User: What surface does this minibinder cover on its target, a Flavobacterium lipoprotein?

Target: MKKYYLLLIAIITISCKNKNENNTEKKIDNNIKNGKYKFYKKNRQLYKTLEYINLCGEQYLNQGWYFNKNLDTLYENSNYYKVSMEKNILKPNENSRISLIYKPLMKNSISVLLLGDKNVDDNFCNLKEMKLDTLYFVDNKLEFYQSFKSKGIKKLGGYIFEIKKLKNKVNNHSVYDERKVYVKIIFEVK

Starting binder: MSRRRKRYKAIVEVELLREGKVILREPFTFIVEDLSSAILEAVEEIRRRYGPIPARFRIRLVEVEE

Here is the predicted structure of the unmutated complex.
């Protein structure tokens, strides 16, 4: 756990449906953090950046980067994805090649991308009402083509789902560690 | 023994990908307890049959009565 500084808060926020668990009342203030926040050591050295999102009305720790003194990203300590698009302004039915690279939080986990079939809300809450396509990352990389039939702003959304099966069982059932990293990719179809 | 431990038939349509394009389609089915298990089973079966190859799949869970 403490070797997974990013994971501690994420585990608490995984149960995105707010049932007024004690965990939700532990927020620092009434304002939900949304966006990237920089953190500094006492000597003013930037050492991490955390991305928070609004997930169904709850603050959710989505991504994290740790840095050395030269501001190089410390791969082992970080949990993030990168998106590359061939193009993000499309004609109807025009394909764009989308590439993702994911830095997993856990060792020896598998990762998939679950993508919704409709525009995602800014708080991702409408994902539960969508049909989800699953794409499997190989060597932490993923590539696919995307097109849209109708014009307008398209918000392709979903989450990277990282899963690790644990060696121990509880009551003869397999136990898993799980991590979700939410994704939103914006296209304009003209 | 019936603690409402629900089990599902996971019906998985798999598309193997090369450079983002479908090169093979194959169905799988599994008996699982949740989505996470269905995903792991699908990935493990792909690895077993074809090696670690990118894939797109859609999972449909149908409850098994018991």
């Amino acid at each position: 756990m403490k070797k997974y500084y990013l994971l501690l808060i994420a585990i608490i926020t995984i149960s995105c449906k707010n049932k007024n668990e004690n965990n939700t009342e532990k927020k620092i203030d009434n304002n939900i953090k949304n966006g990237k926040y920089k953190f500094y050591k006492k000597n003013r050295q930037l050492y991490k950046t955390l991305e928070y999102i609004n997930l169904c009305g709850e603050q959710y720790l989505n991504q994290g980067w740790y840095f050395n003194k030269n501001l190089d990203t410390l791969y082992e300590n970080s949990n993030y994805y990168k998106v590359s698009m061939e193009k993000n302004i499309l004609k109807p039915n025009e394909n764009s090649r989308i590439s993702l690279i994911y830095k997993p939080l856990m060792k020896n986990s598998i990762s998939v991308l679950l993508l919704g079939d409709k525009n995602v809300d800014d708080n991702f809450c409408n994902l539960k009402e969508m049909k989800l396509d699953t794409l499997y990352f190989v060597d932490n990389k993923l590539e696919f083509y995307q097109s849209f039939k109708s014009k307008g702003i398209k918000k392709l959304g979903g989450y990277i789902f990282e899963i690790k099966k644990l060696k121990n069982k509880v009551n003869n059932h397999s136990v898993y560690d799980e991590r979700k990293v939410y994704v939103k990719i914006i296209f304009e179809v003209k | 023994m019936s603690r409402r431990r629900k089990r599902y038939k996971a019906i998985v349509e798999v598309e193997l990908l090369r450079e983002g394009k479908v090169i093979l389609r194959e169905p799988f089915t599994f008996i699982v307890e949740d989505l996470s298990s269905a995903i792991l089973e699908a990935v493990e079966e792909i690895r077993r049959r074809y090696g670690p190859i990118p894939a797109r799949f859609r999972i449909r869970l149908v409850e098994v009565e018991e």

Expert: It covers a largely hydrophobic patch of beta strands. The binder's helix rests on target Ile110, Val112, Phe161, Ile163 and Tyr176, while its third strand pairs with the backbone of target Thr134 and Tyr136. All structures and outcomes here are computed predictions, not laboratory measurements.

User: Trial 1 makes Glu33Leu and Ala55Val. Binder Glu33 hydrogen-bonds to target His173, and Ala55 to target Tyr136. Does the binder become less sticky?

Expert: No, it is predicted to be about equally sticky, so the starting design stays. Both new residues pack against the same partners, perhaps offsetting the lost hydrogen bonds.

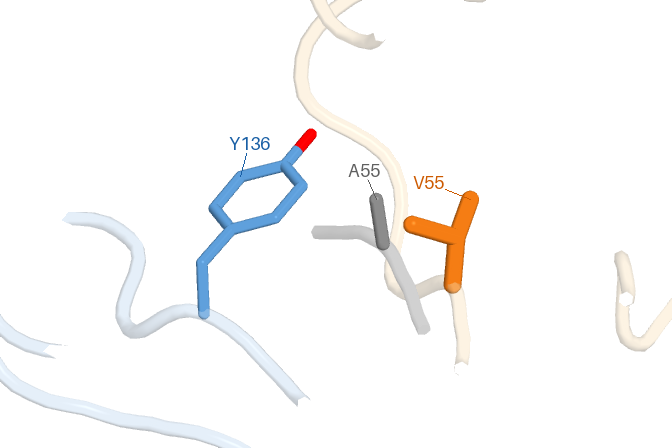
Ala55Val beside target Tyr136, with the old side chain gray, the new one orange and the target blue. The close-ups each come from a single predicted structure, whose polar contacts are dashed; the text counts only contacts that most of the models share.

User: Trial 2 makes Glu19Gly and Pro54Gly, in loops that respectively graze target Tyr145 and rest on target Val138. Harmful or helpful?

Expert: Helpful in the prediction, making this the best design so far. Neither glycine makes much contact, so added flexibility may let the binder settle better, though their contributions cannot be separated.

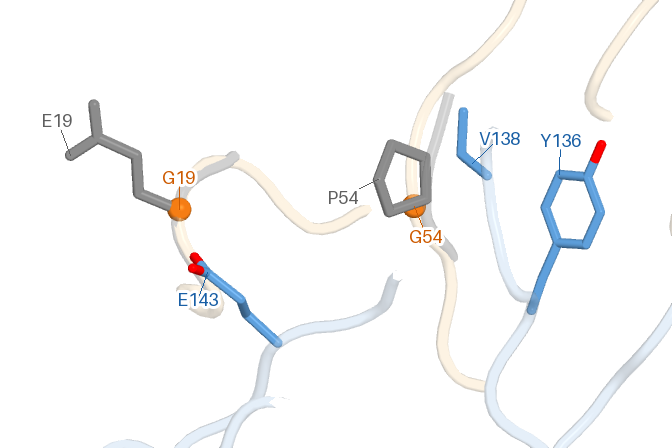
Glu19Gly and Pro54Gly with target Tyr136, Val138 and Glu143.

User: Trial 3 makes Gly19Leu and Phe57His. Binder Gly19 skims the surface, while Phe57 packs and pairs backbones with target Thr134. Keep, cut, or indifferent?

Expert: Cut; predicted binding worsens. Binder Leu19 finds no lasting partner, while His57 keeps the pairing and adds a hydrogen bond. A polar ring may suit this greasy patch poorly, or the loop may miss its glycine.

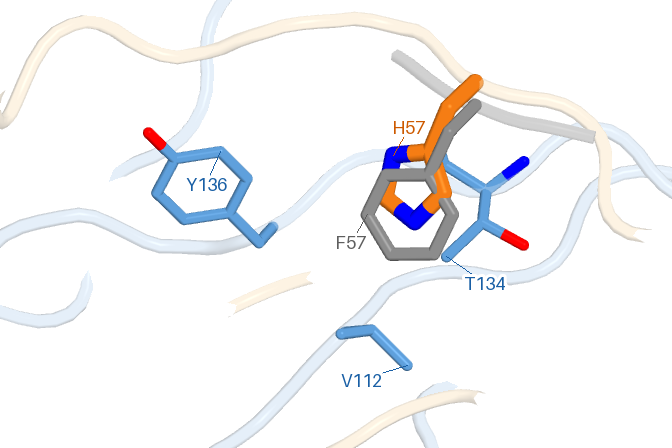
Phe57His with target Val112, Thr134 and Tyr136.

User: Trial 4 makes Ala55Trp, where the binder's backbone bonds to target Tyr136. Is this variant less sticky?

Expert: No, modelled binding is about level, and the mutation is not kept. Tryptophan leans on that tyrosine in place of the backbone bond, apparently an even trade.

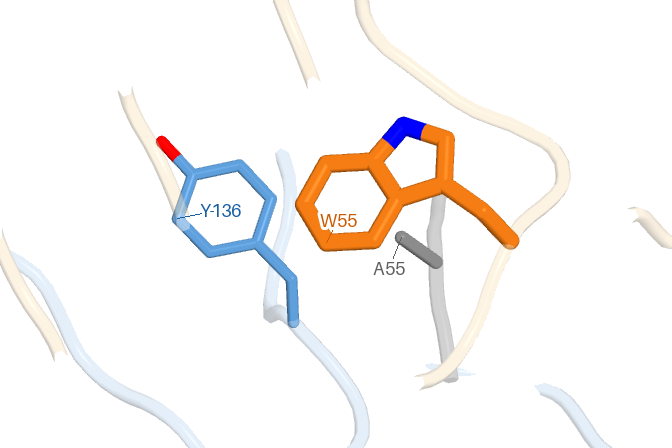
Ala55Trp beside target Tyr136.

User: Trial 5 makes Glu33Pro and Ala55Glu. Binder Glu33 now only brushes target His173, and Ala55 pairs with target Tyr136. Does this harm or help the complex?

Expert: It is predicted to harm it greatly. The proline has no stable contact, and the new glutamate loses the backbone bond with little packing in return. Loop strain or charge near a hydrophobic surface could be responsible.

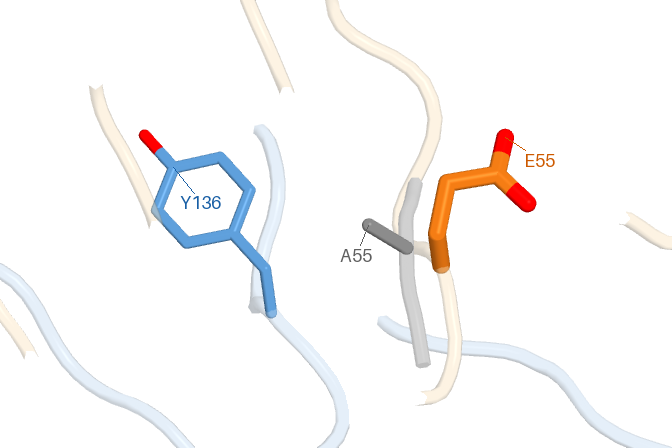
Ala55Glu beside target Tyr136.

User: Trial 6 makes Arg5Lys and Arg56Met. Binder Arg5 lies against target His173; binder Arg56 forms a salt bridge with target Asp133 and touches neighboring Leu135. What is your call?

Expert: Cut; computed binding falls sharply, and the binder shifts position. Lysine loses hold of the histidine, and methionine packs but cannot form a salt bridge. Either loss may matter.

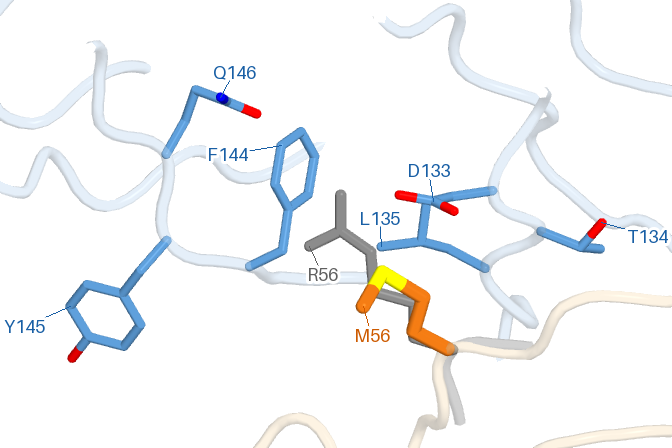
Arg56Met with target Asp133, Leu135 and nearby residues.

User: Trial 7 makes Ser37Ala, Ala55Val and Arg58Thr. The old residues respectively hydrogen-bond to target Tyr176, pair with target Tyr136 and form a salt bridge with target Asp133. Does stickiness drop?

Expert: Yes, steeply in the prediction. All three polar interactions give way to simple packing. Valine is tolerated in trial 1, so suspicion falls more on the other two mutations.

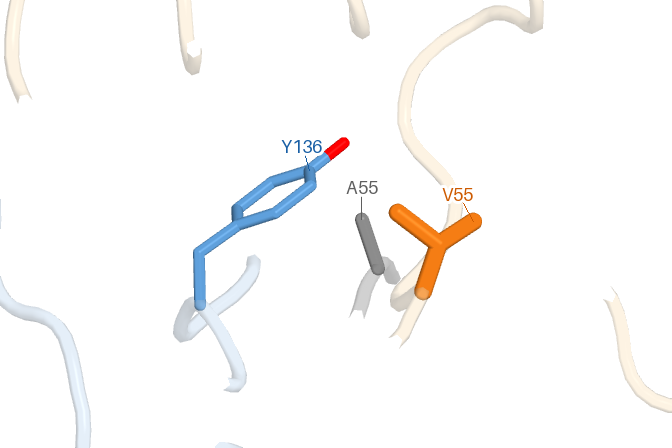
Ala55Val beside target Tyr136.

User: Trial 8 makes Arg58Tyr alone, at that same salt bridge to target Asp133. Harmful or helpful?

Expert: Very harmful to predicted binding. The tyrosine lies against target Lys131 instead, which suggests that a positive charge facing the aspartate is worth more than aromatic packing.

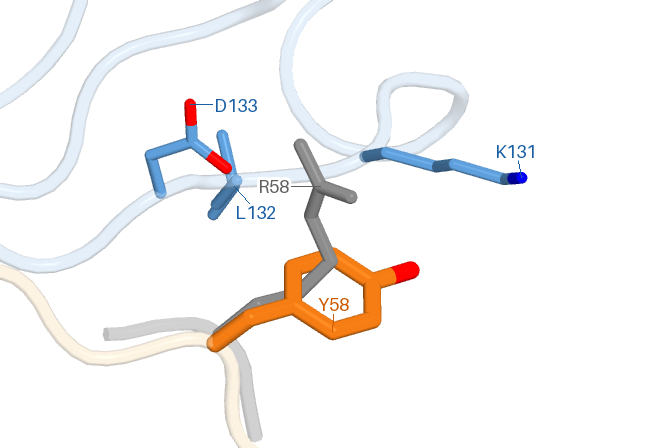
Arg58Tyr with target Lys131, Leu132 and Asp133.

User: Trial 9 makes Ser37Thr, where the binder's helix hydrogen-bonds to target Tyr176. Keep, cut, or indifferent?

Expert: Cut; expected binding is much weaker. Threonine loses the bond and hardly reaches the tyrosine. Its branched side chain may also sit badly in a helix, so the bond need not be the cause.

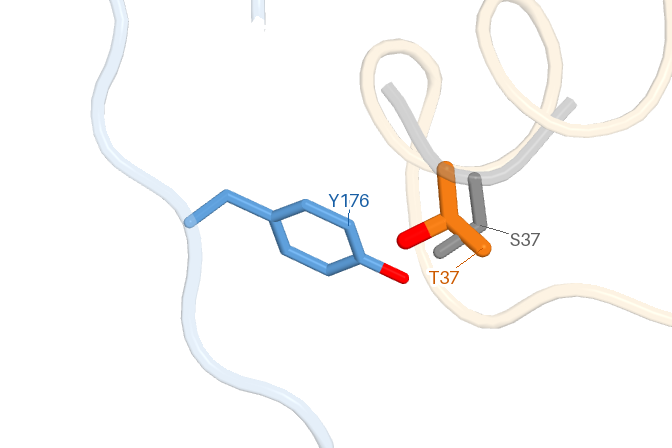
Ser37Thr beside target Tyr176.

User: Trial 10 makes Gly20Asn, in a loop that skims target Glu143, Phe144 and Tyr145. Does the binder become less sticky?

Expert: No, about equally sticky as modelled, so trial 2 remains the best design so far. Asparagine settles against target Tyr145 as binder Lys21 lets go, possibly cancelling any gain.

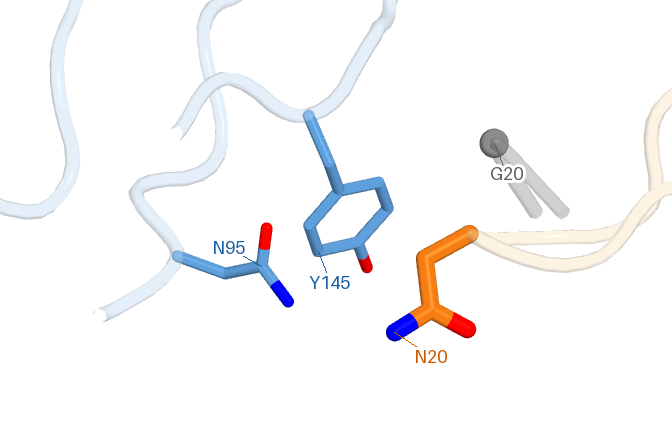
Gly20Asn near target Asn95 and Tyr145, with the old binder overlaid on the new pose.

User: Trial 11 makes Phe57Met, where the binder's strand packs and pairs with target Thr134. Is that harmful or helpful?

Expert: Very helpful in the prediction, and this becomes the best design so far. Methionine keeps the same contacts, so they do not explain the gain. A flexible hydrophobic chain may fit here better than a rigid ring.

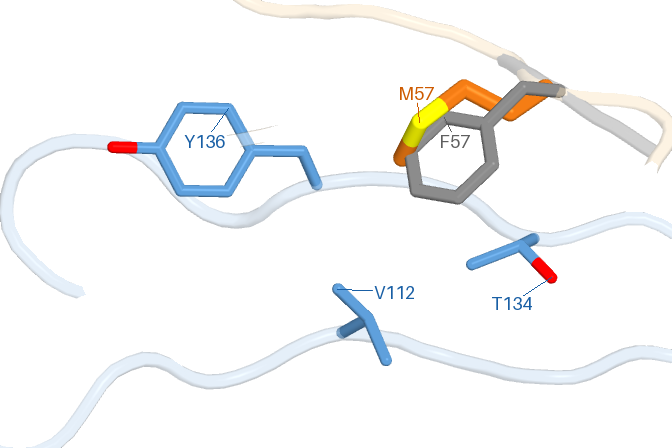
Phe57Met with target Val112, Thr134 and Tyr136.

User: Trial 12 makes Lys21Arg, Ser37Glu and Arg58Lys. The old residues respectively touch target Tyr145, hydrogen-bond to target Tyr176 and pair charges with target Asp133. Your call?

Expert: Keep; predicted binding improves, and all three carry forward. Binder Arg21 adds a hydrogen bond to target Tyr145, and binder Lys58 retains the salt bridge with added packing. Binder Glu37 only grazes target Tyr176, so that hydrogen bond appears dispensable here. No single mutation can take the credit.

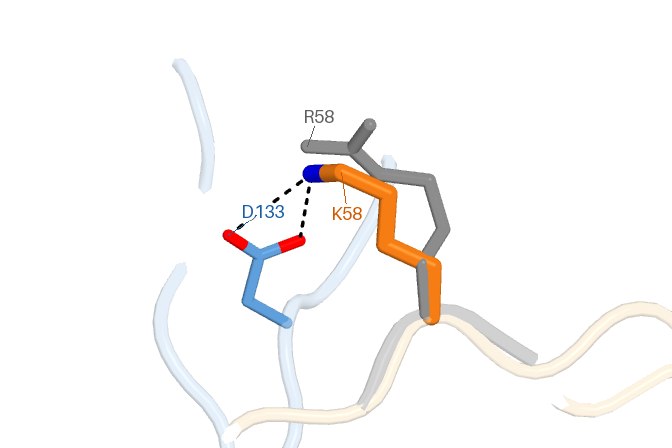
Arg58Lys beside target Asp133.

User: Trial 13 makes Leu17Phe and Glu33Phe. Binder Leu17 brushes target Glu143, and Glu33 again hydrogen-bonds to target His173. Is the result less sticky?

Expert: Yes, it is computed to be far less sticky. Binder Phe17 finds no consistent partner, and Phe33 trades the bond for packing. Leucine makes that trade without evident cost in trial 1, so aromatic bulk at either position may be the problem.

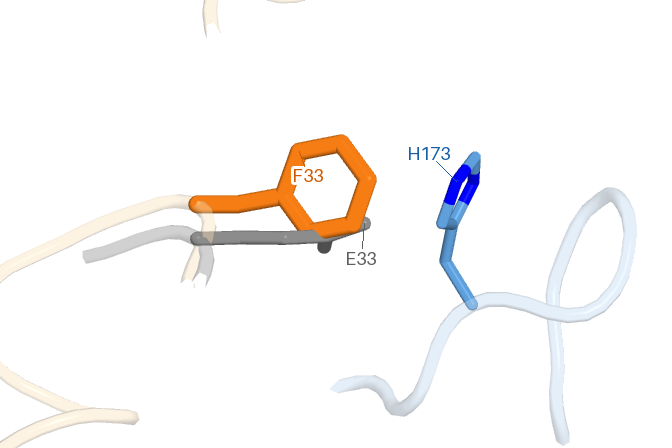
Glu33Phe beside target His173.

User: Trial 14 makes Ile39Met, where the binder's helix sits on target Val112, Phe161 and Ile163. Does it harm or help?

Expert: It harms modelled binding severely. Methionine keeps the latter two contacts but reaches target Leu114 instead of Val112. This spot seems to prefer isoleucine's compact shape.

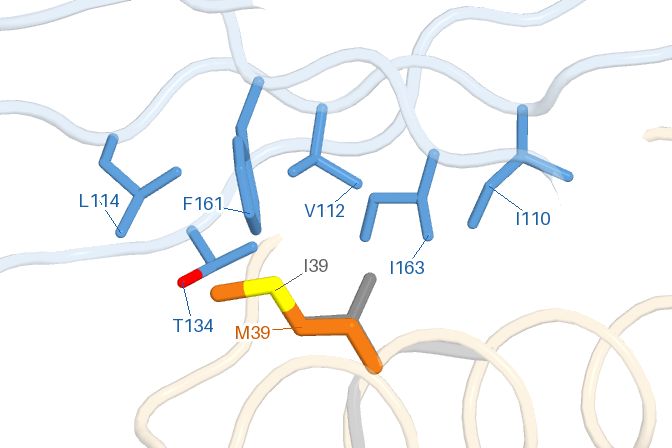
Ile39Met with target Val112, Leu114, Phe161 and Ile163.

User: Trial 15 makes Arg5Ala, Glu37Leu and Ile39Leu. Binder Arg5 rests on target His173, binder Glu37 grazes target Tyr176, and binder Ile39 occupies that same hydrophobic spot. Keep, cut, or indifferent?

Expert: Cut; predicted binding is far worse. Alanine scarcely reaches the histidine, while both leucines keep their predecessors' contacts. Lost arginine packing or a subtly poorer fit at binder position 39 could explain it, but neither is isolated.

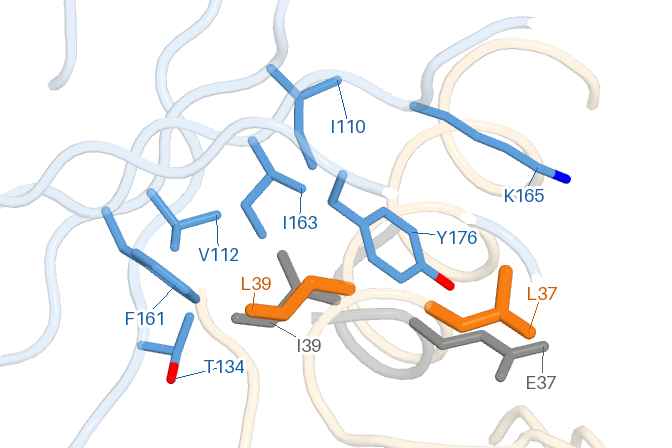
Ile39Leu and Glu37Leu with target Val112, Phe161, Ile163 and Tyr176.

User: Which design comes out best overall, and what does this target want?

Expert: The trial 12 design, predicted to bind far better than the start, carries Glu19Gly, Lys21Arg, Ser37Glu, Pro54Gly, Phe57Met and Arg58Lys.

Final binder: MSRRRKRYKAIVEVELLRGGRVILREPFTFIVEDLSEAILEAVEEIRRRYGPIGARMKIRLVEVEE

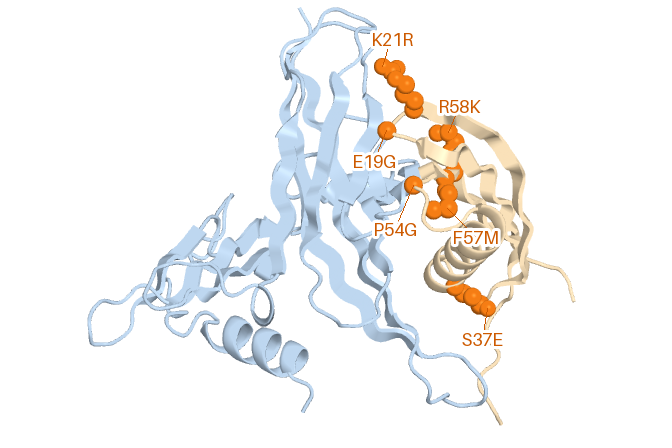
The final complex, with the target pale blue, the binder pale orange and the mutated side chains as orange spheres.

The predictions favor a hydrophobic helix face, with binder Ile39, Leu40 and Val43 covering target Ile110, Val112, Phe161 and Ile163. Beside it, they favor a strand that pairs with target Thr134 and Tyr136, carrying flexible, nonpolar methionine at binder position 57 and positive charges at 56 and 58 to meet target Asp133.

Around the rim, binder Arg21, Glu33, Ser36 and Arg47 hydrogen-bond to target Tyr145, His173, Glu178 and Tyr136 respectively, and binder Arg5 rests on the histidine. Glycines at binder positions 19 and 54 are favored as a pair.

The clearest things to avoid in the binder are methionine at 39, threonine at 37 and tyrosine in place of the charge at 58. Replacing binder Arg5 or Arg56 also looks risky, though that evidence comes from combined mutations. Extra bulk at binder position 55 brings no predicted gain.